# Substitutions in a minibinder against an RNA 2',3'-cyclic phosphodiesterase

The target is an RNA 2',3'-cyclic phosphodiesterase from Planctomycetota.

Target sequence: MKSKVRTFIAVEVDEGVRSRASKLIKQLRQSGADVTWVAPENMHLTIKFLGDVDYRDVYHVCRAVEECVATVEPFTVEIRGVGAFPSLERPRVIWLGVDLGAAEMEALNERVESALSAIGFPREGRKFHAHLTLGRVRKSGRAVEHLVAMLREYQDVEFGPTTVDQLVIFSSELLPTGPVYEPMGHAELRG

Starting binder: SQFSPEVQEELRERAREAQEEGLSPDRTLPFLMAMYMEDAADTPAAKEDVTAPELAAWLEEWRRQ

All structures and binding outcomes here are computed predictions, not measurements.

## Design 1: E17R and F31H

With E17R and F31H, the binder is predicted to bind far more loosely than the starting design, and it cannot be placed reliably. In helix 1, Glu17 forms a salt bridge with target Arg92, which arginine would probably repel. In helix 2, Phe31 rests against target Phe85, Pro86, Arg92 and Val93, a largely nonpolar patch that may suit histidine less.

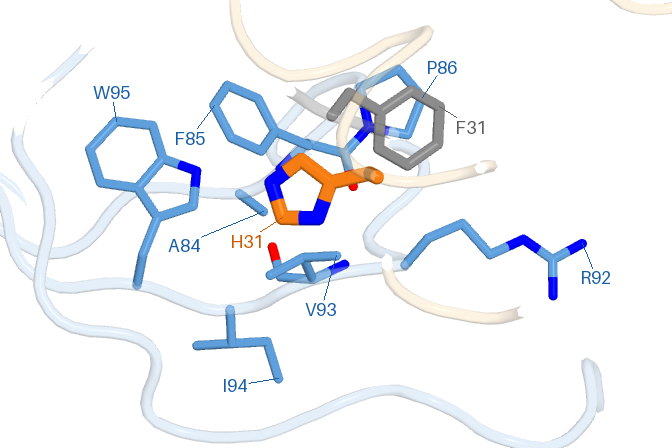
F31H overlaid on the earlier pose, with the old side chain gray, the new one orange and target residues, including Phe85 and Val93, blue. Dashes in these pictures mark polar contacts in a single prediction; the text follows the consensus of the predictions, so the two can differ.

## Design 2: E9A and P30T

If E9A and P30T are introduced, predicted binding improves. Position 9 in helix 1 makes no lasting contact either way. Pro30 in helix 2 only grazes the target, whereas threonine meets target Phe85 and hydrogen-bonds to target Arg126, which plausibly outweighs binder Glu60's lost salt bridge to that arginine. Both substitutions enter the running best.

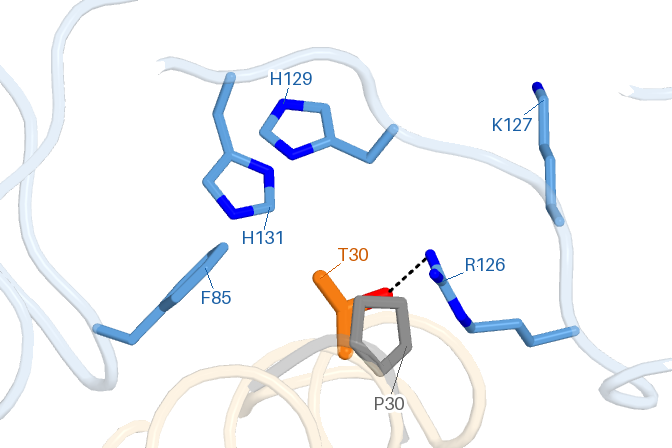
P30T beside target Phe85, Arg126 and Lys127.

## Design 3: D39L and A52P

For the D39L, A52P variant, modelled engagement of the target wanes sharply, leaving no dependable pose. Leucine cannot keep the salt bridge to target Arg136 or the hydrogen bond to target Tyr181 made by the loop residue Asp39. Proline may distort helix 3 where Ala52 meets target Glu124. Either could be responsible.

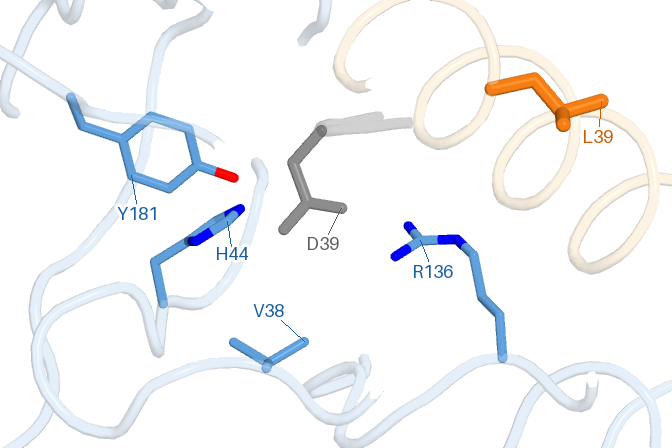
D39L overlaid on the earlier pose, near target Arg136 and Tyr181.

## Design 4: L23S, D26S and A34Q

The expectation is that L23S, D26S and A34Q together weaken binding greatly. The binder's placement becomes uncertain. The serines shorten loop residue Leu23, which touches target Pro86, and helix 2's Asp26, which lies against target Arg126 and Lys127. Glutamine adds bulk where Ala34 meets target Val93.

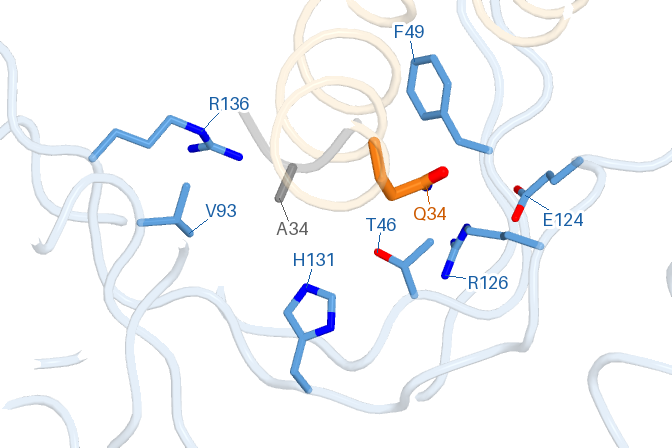
A34Q overlaid on the earlier pose, near target Val93, His131 and Arg136.

## Design 5: E17R and P53F

With E17R and P53F, predicted binding is far looser than for the running best, with no trustworthy pose. Phenylalanine enlarges helix 3's contact residue opposite target Pro122. E17R again puts a positive charge beside target Arg90 and Arg92, making repulsion a reasonable suspect.

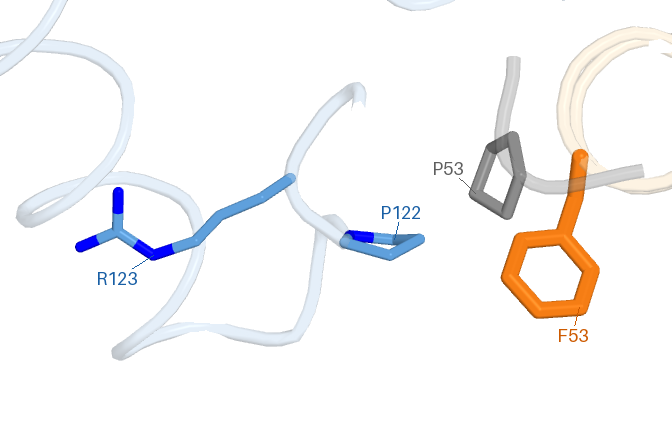
P53F overlaid on the earlier pose, near target Pro122 and Arg123.

## Design 6: T30P and T43S

If T30P and T43S are introduced, binding is expected to weaken greatly. Loop position 43 stays clear of the target, while the restored proline loses the hydrogen bond to target Arg126 and only skims target Phe85. Together with design 2, this suggests that Thr30 matters.

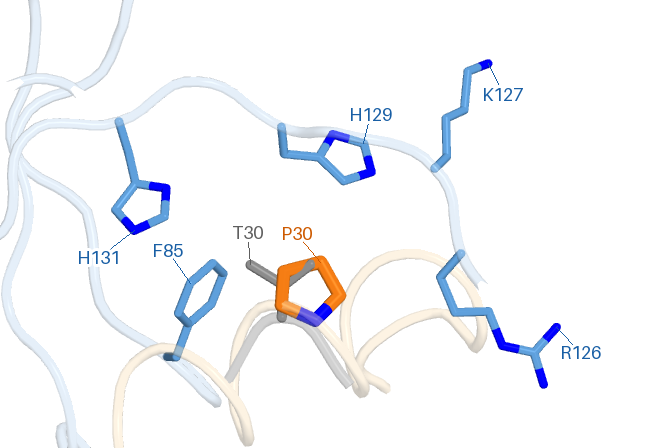
T30P beside target Phe85, Arg126 and His129.

## Design 7: R14Q and E21F

The R14Q, E21F variant's predicted engagement falls steeply. In helix 1, Gln14 removes a like charge near target Arg92 but hardly reaches it. Phe21 still covers target Pro86, Ser87 and Arg90, yet lacks glutamate's hydrogen bond to Ser87 and salt bridge to Arg90. Nonpolar contact seems a poor replacement there.

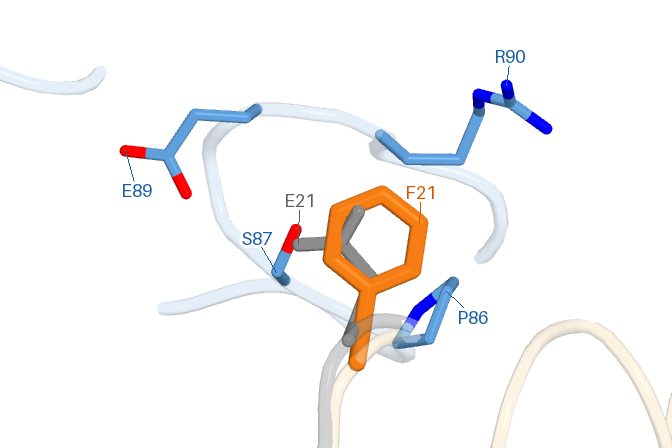
E21F against target Pro86, Ser87 and Arg90.

## Design 8: E21N and F31M

The forecast is that E21N and F31M weaken binding severely, and no clear pose emerges. Asparagine is shorter than Glu21 and cannot form its salt bridge with target Arg90. Methionine stays nonpolar but may miss the flat ring that Phe31 sets against target Phe85.

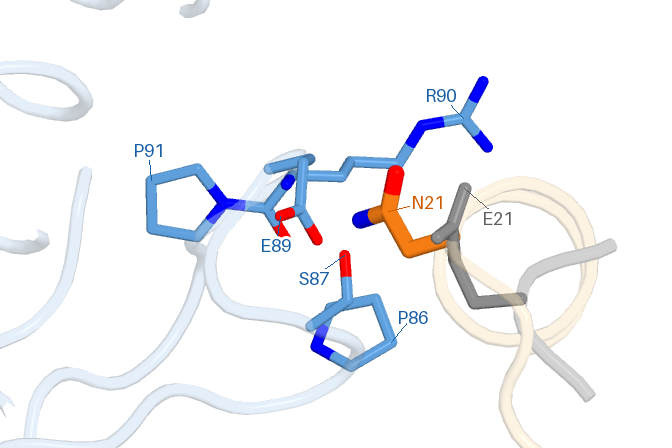
E21N overlaid on the earlier pose, near target Ser87 and Arg90.

## Design 9: R27L, M37L and P53Q

With R27L, M37L and P53Q, predicted binding is tighter than for the running best. In helix 2, Leu27 keeps the contact with target His129 while shedding a positive charge near a basic loop. Leu37 stays against target Phe49, though a backbone hydrogen bond to target Arg6 disappears.

Gln53 adds hydrogen bonds, impossible for proline's side chain, to the backbone of target Pro122 and Arg123, and binder Glu38 gains one to target Thr133. The credit cannot be divided, and all three substitutions are carried forward.

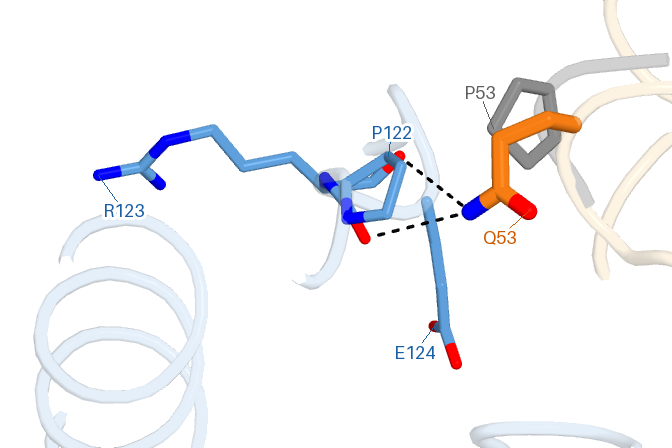
P53Q beside target Pro122, Arg123 and Glu124.

## Design 10: E21Y and D26I

If E21Y and D26I are introduced, modelled binding weakens drastically and the pose is unresolved. Both remove acids facing basic residues: Glu21 pairs with target Arg90, while Asp26 lies along target Arg126 and hydrogen-bonds to the backbone of target Lys127. Losing these polar contacts probably hurts.

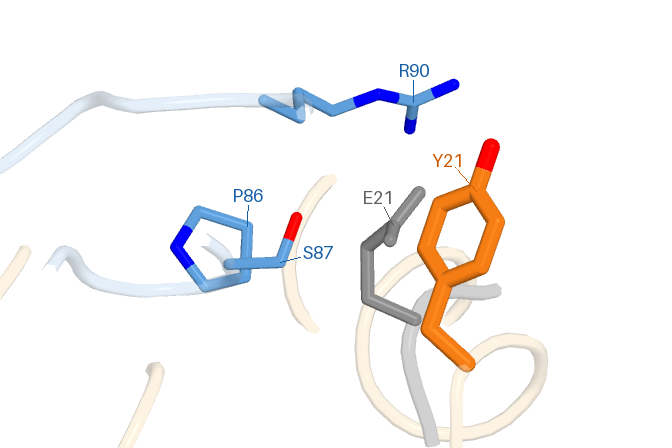
E21Y overlaid on the earlier pose, near target Pro86, Ser87 and Arg90.

## Design 11: E17W and A34Q

For the E17W, A34Q variant, computed engagement drops sharply. Gln34 adds hydrogen bonds to target His131, Thr133 and Arg136, but binder Glu38 loses its links to the latter two. Trp17 touches target Arg92 without the former salt bridge. The new bonds may simply displace useful ones.

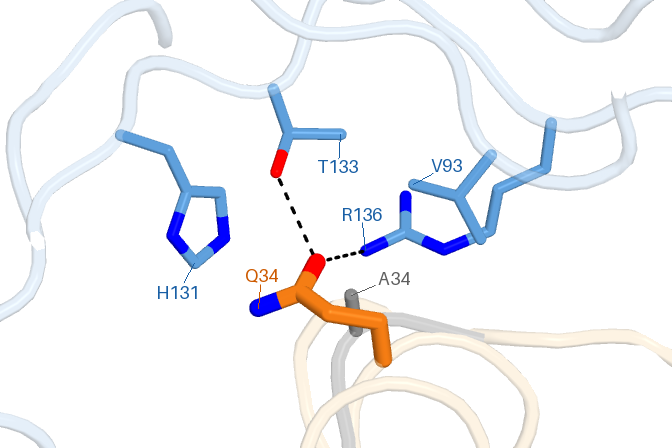
A34Q among target Val93, His131, Thr133 and Arg136.

## Design 12: L29Y and F31T

The prediction is that L29Y and F31T weaken binding greatly, with no convincing placement. Tyrosine is bulkier than Leu29, which rests on target Arg126 from helix 2. Small, polar threonine probably cannot fill Phe31's place beside target Phe85 and Val93.

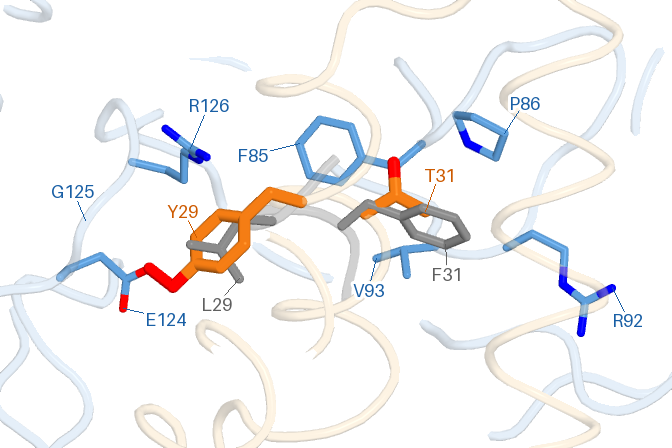
F31T and L29Y with target Phe85, Val93 and Arg126.

## Design 13: R14E, E21W and T30Q

With R14E, E21W and T30Q, binding is predicted to be far looser than for the running best, and the pose is uncertain. Glu14 might complement target Arg92, but Trp21 forfeits the salt bridge to target Arg90, and the longer Gln30 may not reproduce threonine's bond to target Arg126.

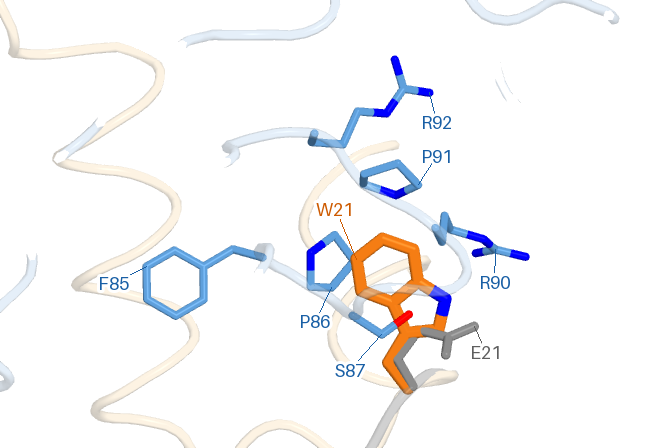
E21W overlaid on the earlier pose, near target Pro86, Ser87 and Arg90.

## Design 14: D39L, A40S and A56Y

If D39L, A40S and A56Y are introduced, predicted binding weakens greatly. Leu39 trades aspartate's polar bonds for contact with target Thr133 and Arg136, and neighbouring Ser40 only brushes the target. In helix 3, Tyr56 reaches target Glu124 and Gly125, hydrogen-bonding to the former's backbone. The mixed contact changes do not explain so large a drop.

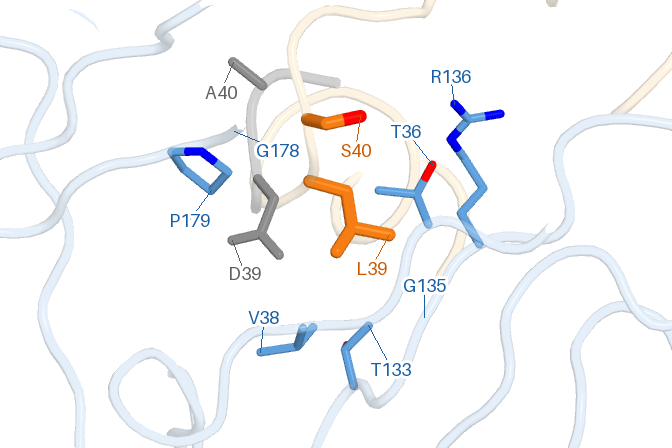
D39L and A40S near target Thr133, Arg136 and Pro179.

## Design 15: R14V and D39L

The R14V, D39L variant's predicted engagement intensifies. Val14 removes a like charge beside target Arg92 and nestles against it and target Phe85. Leu39 lies along target Thr133, Gly135 and Arg136, with a backbone hydrogen bond to Arg136. Binder Glu10 and Glu13 gain salt bridges to target Arg136 and Arg92, respectively, perhaps making up for the loss of Asp39's charge.

Both substitutions join the running best. Given designs 3 and 14, the value of D39L appears to depend on its companions.

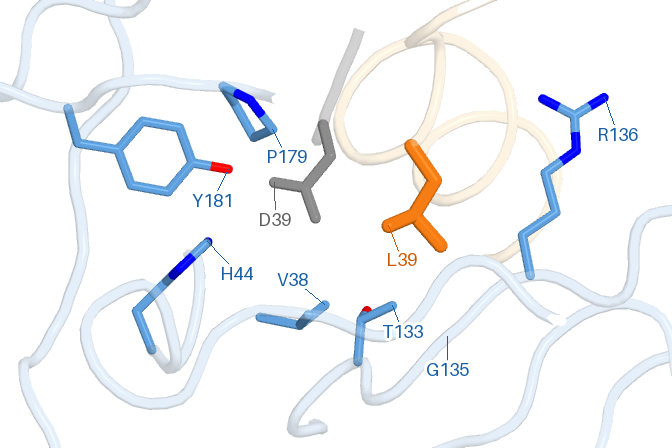
D39L against target Thr133, Gly135 and Arg136.

## Design 16: L23M, T28Y and F31Y

The expectation is that L23M, T28Y and F31Y weaken binding severely. No reliable pose remains. All three positions touch target Phe85, and Phe31 now also meets target Trp95 and His131. A larger residue at 28 or an added hydroxyl at 31 could crowd this cluster.

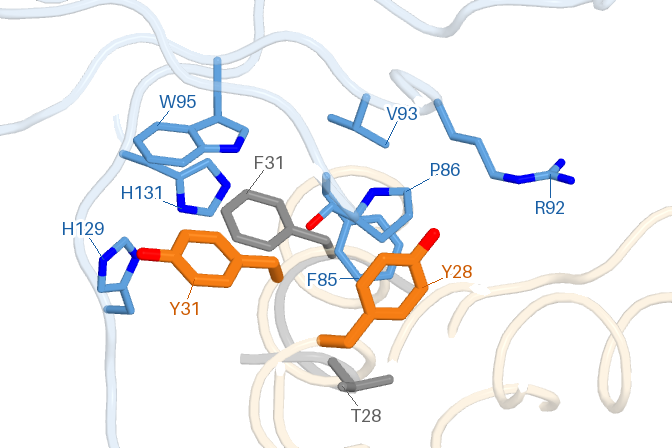
F31Y and T28Y overlaid on the earlier pose, near target Phe85, Trp95 and His131.

## Design 17: L27A and L29K

With L27A and L29K, predicted binding is far looser than for the running best, and the binder cannot be placed with confidence. Alanine probably falls short of target His129, which Leu27 touches. Lysine puts a positive charge where Leu29 meets target Arg126, inviting repulsion.

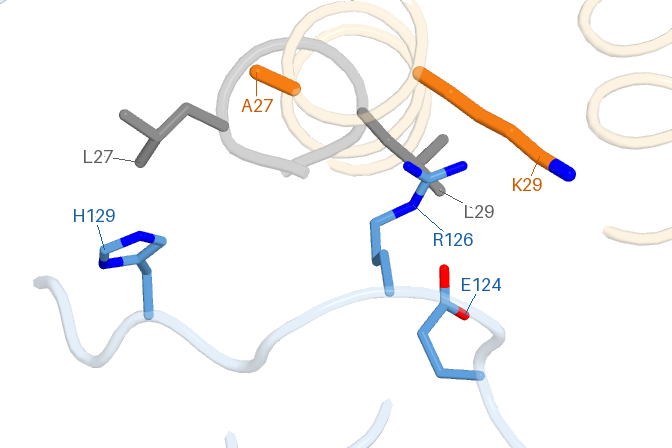
L29K and L27A with target Glu124, Arg126 and His129.

## Design 18: E10D and D26Q

If E10D and D26Q are introduced, binding is expected to weaken. Asp10 preserves the salt bridge to target Arg136. Gln26 still touches target Arg126 and Lys127 but loses the charge and the hydrogen bond to Lys127's backbone, making it the likelier cause.

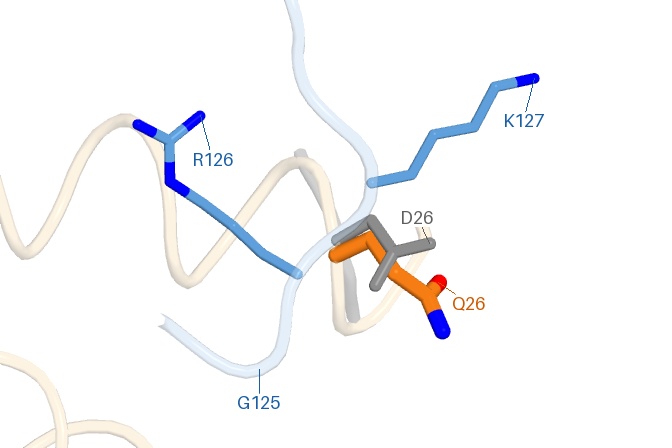
D26Q beside target Gly125, Arg126 and Lys127.

## What the target wants

Design 15 is the best overall, carrying E9A, R14V, R27L, P30T, M37L, D39L and P53Q. It is predicted to bind far better than the starting design, with a confidently modelled interface.

Final binder: SQFSPEVQAELREVAREAQEEGLSPDLTLTFLMAMYLELAADTPAAKEDVTAQELAAWLEEWRRQ

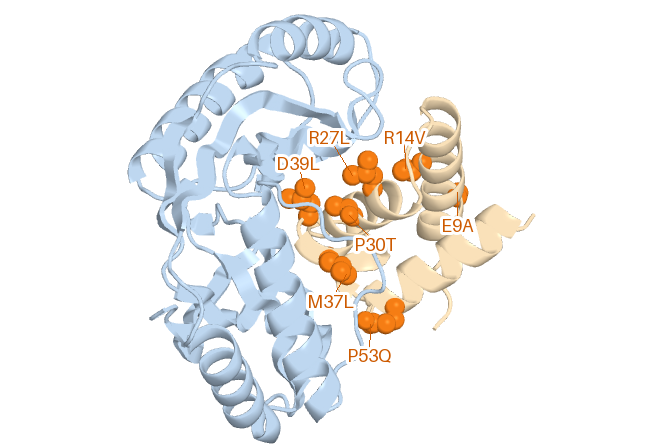
The final complex, with the target pale blue, the binder pale orange and side chains that differ from the start as orange spheres.

Substitutions always came in groups, so preferences at single positions are inferences. The predictions favor acids facing the target's basic residues: Glu10 at target Arg136, Glu13 and Glu17 at target Arg92, Glu20 and Glu21 at target Arg90, and Asp26 at target Arg126 and Lys127.

They also favor nonpolar contact from binder Val14, Leu23 and Phe31 around target Phe85, with binder leucines 27, 29 and 37 against target His129, Arg126 and Phe49, respectively. Leu39 suits target Thr133 and Gly135, though it fares well only alongside Val14. Binder Thr30, Glu38 and Gln53 supply hydrogen bonds to the target's Arg126, Thr133 and Pro122–Arg123 backbone, respectively.

The predictions argue against adding positive charge near the target's arginines, enlarging Ala34, returning proline to position 30, or replacing binder Glu17, Glu21, Asp26 or Phe31.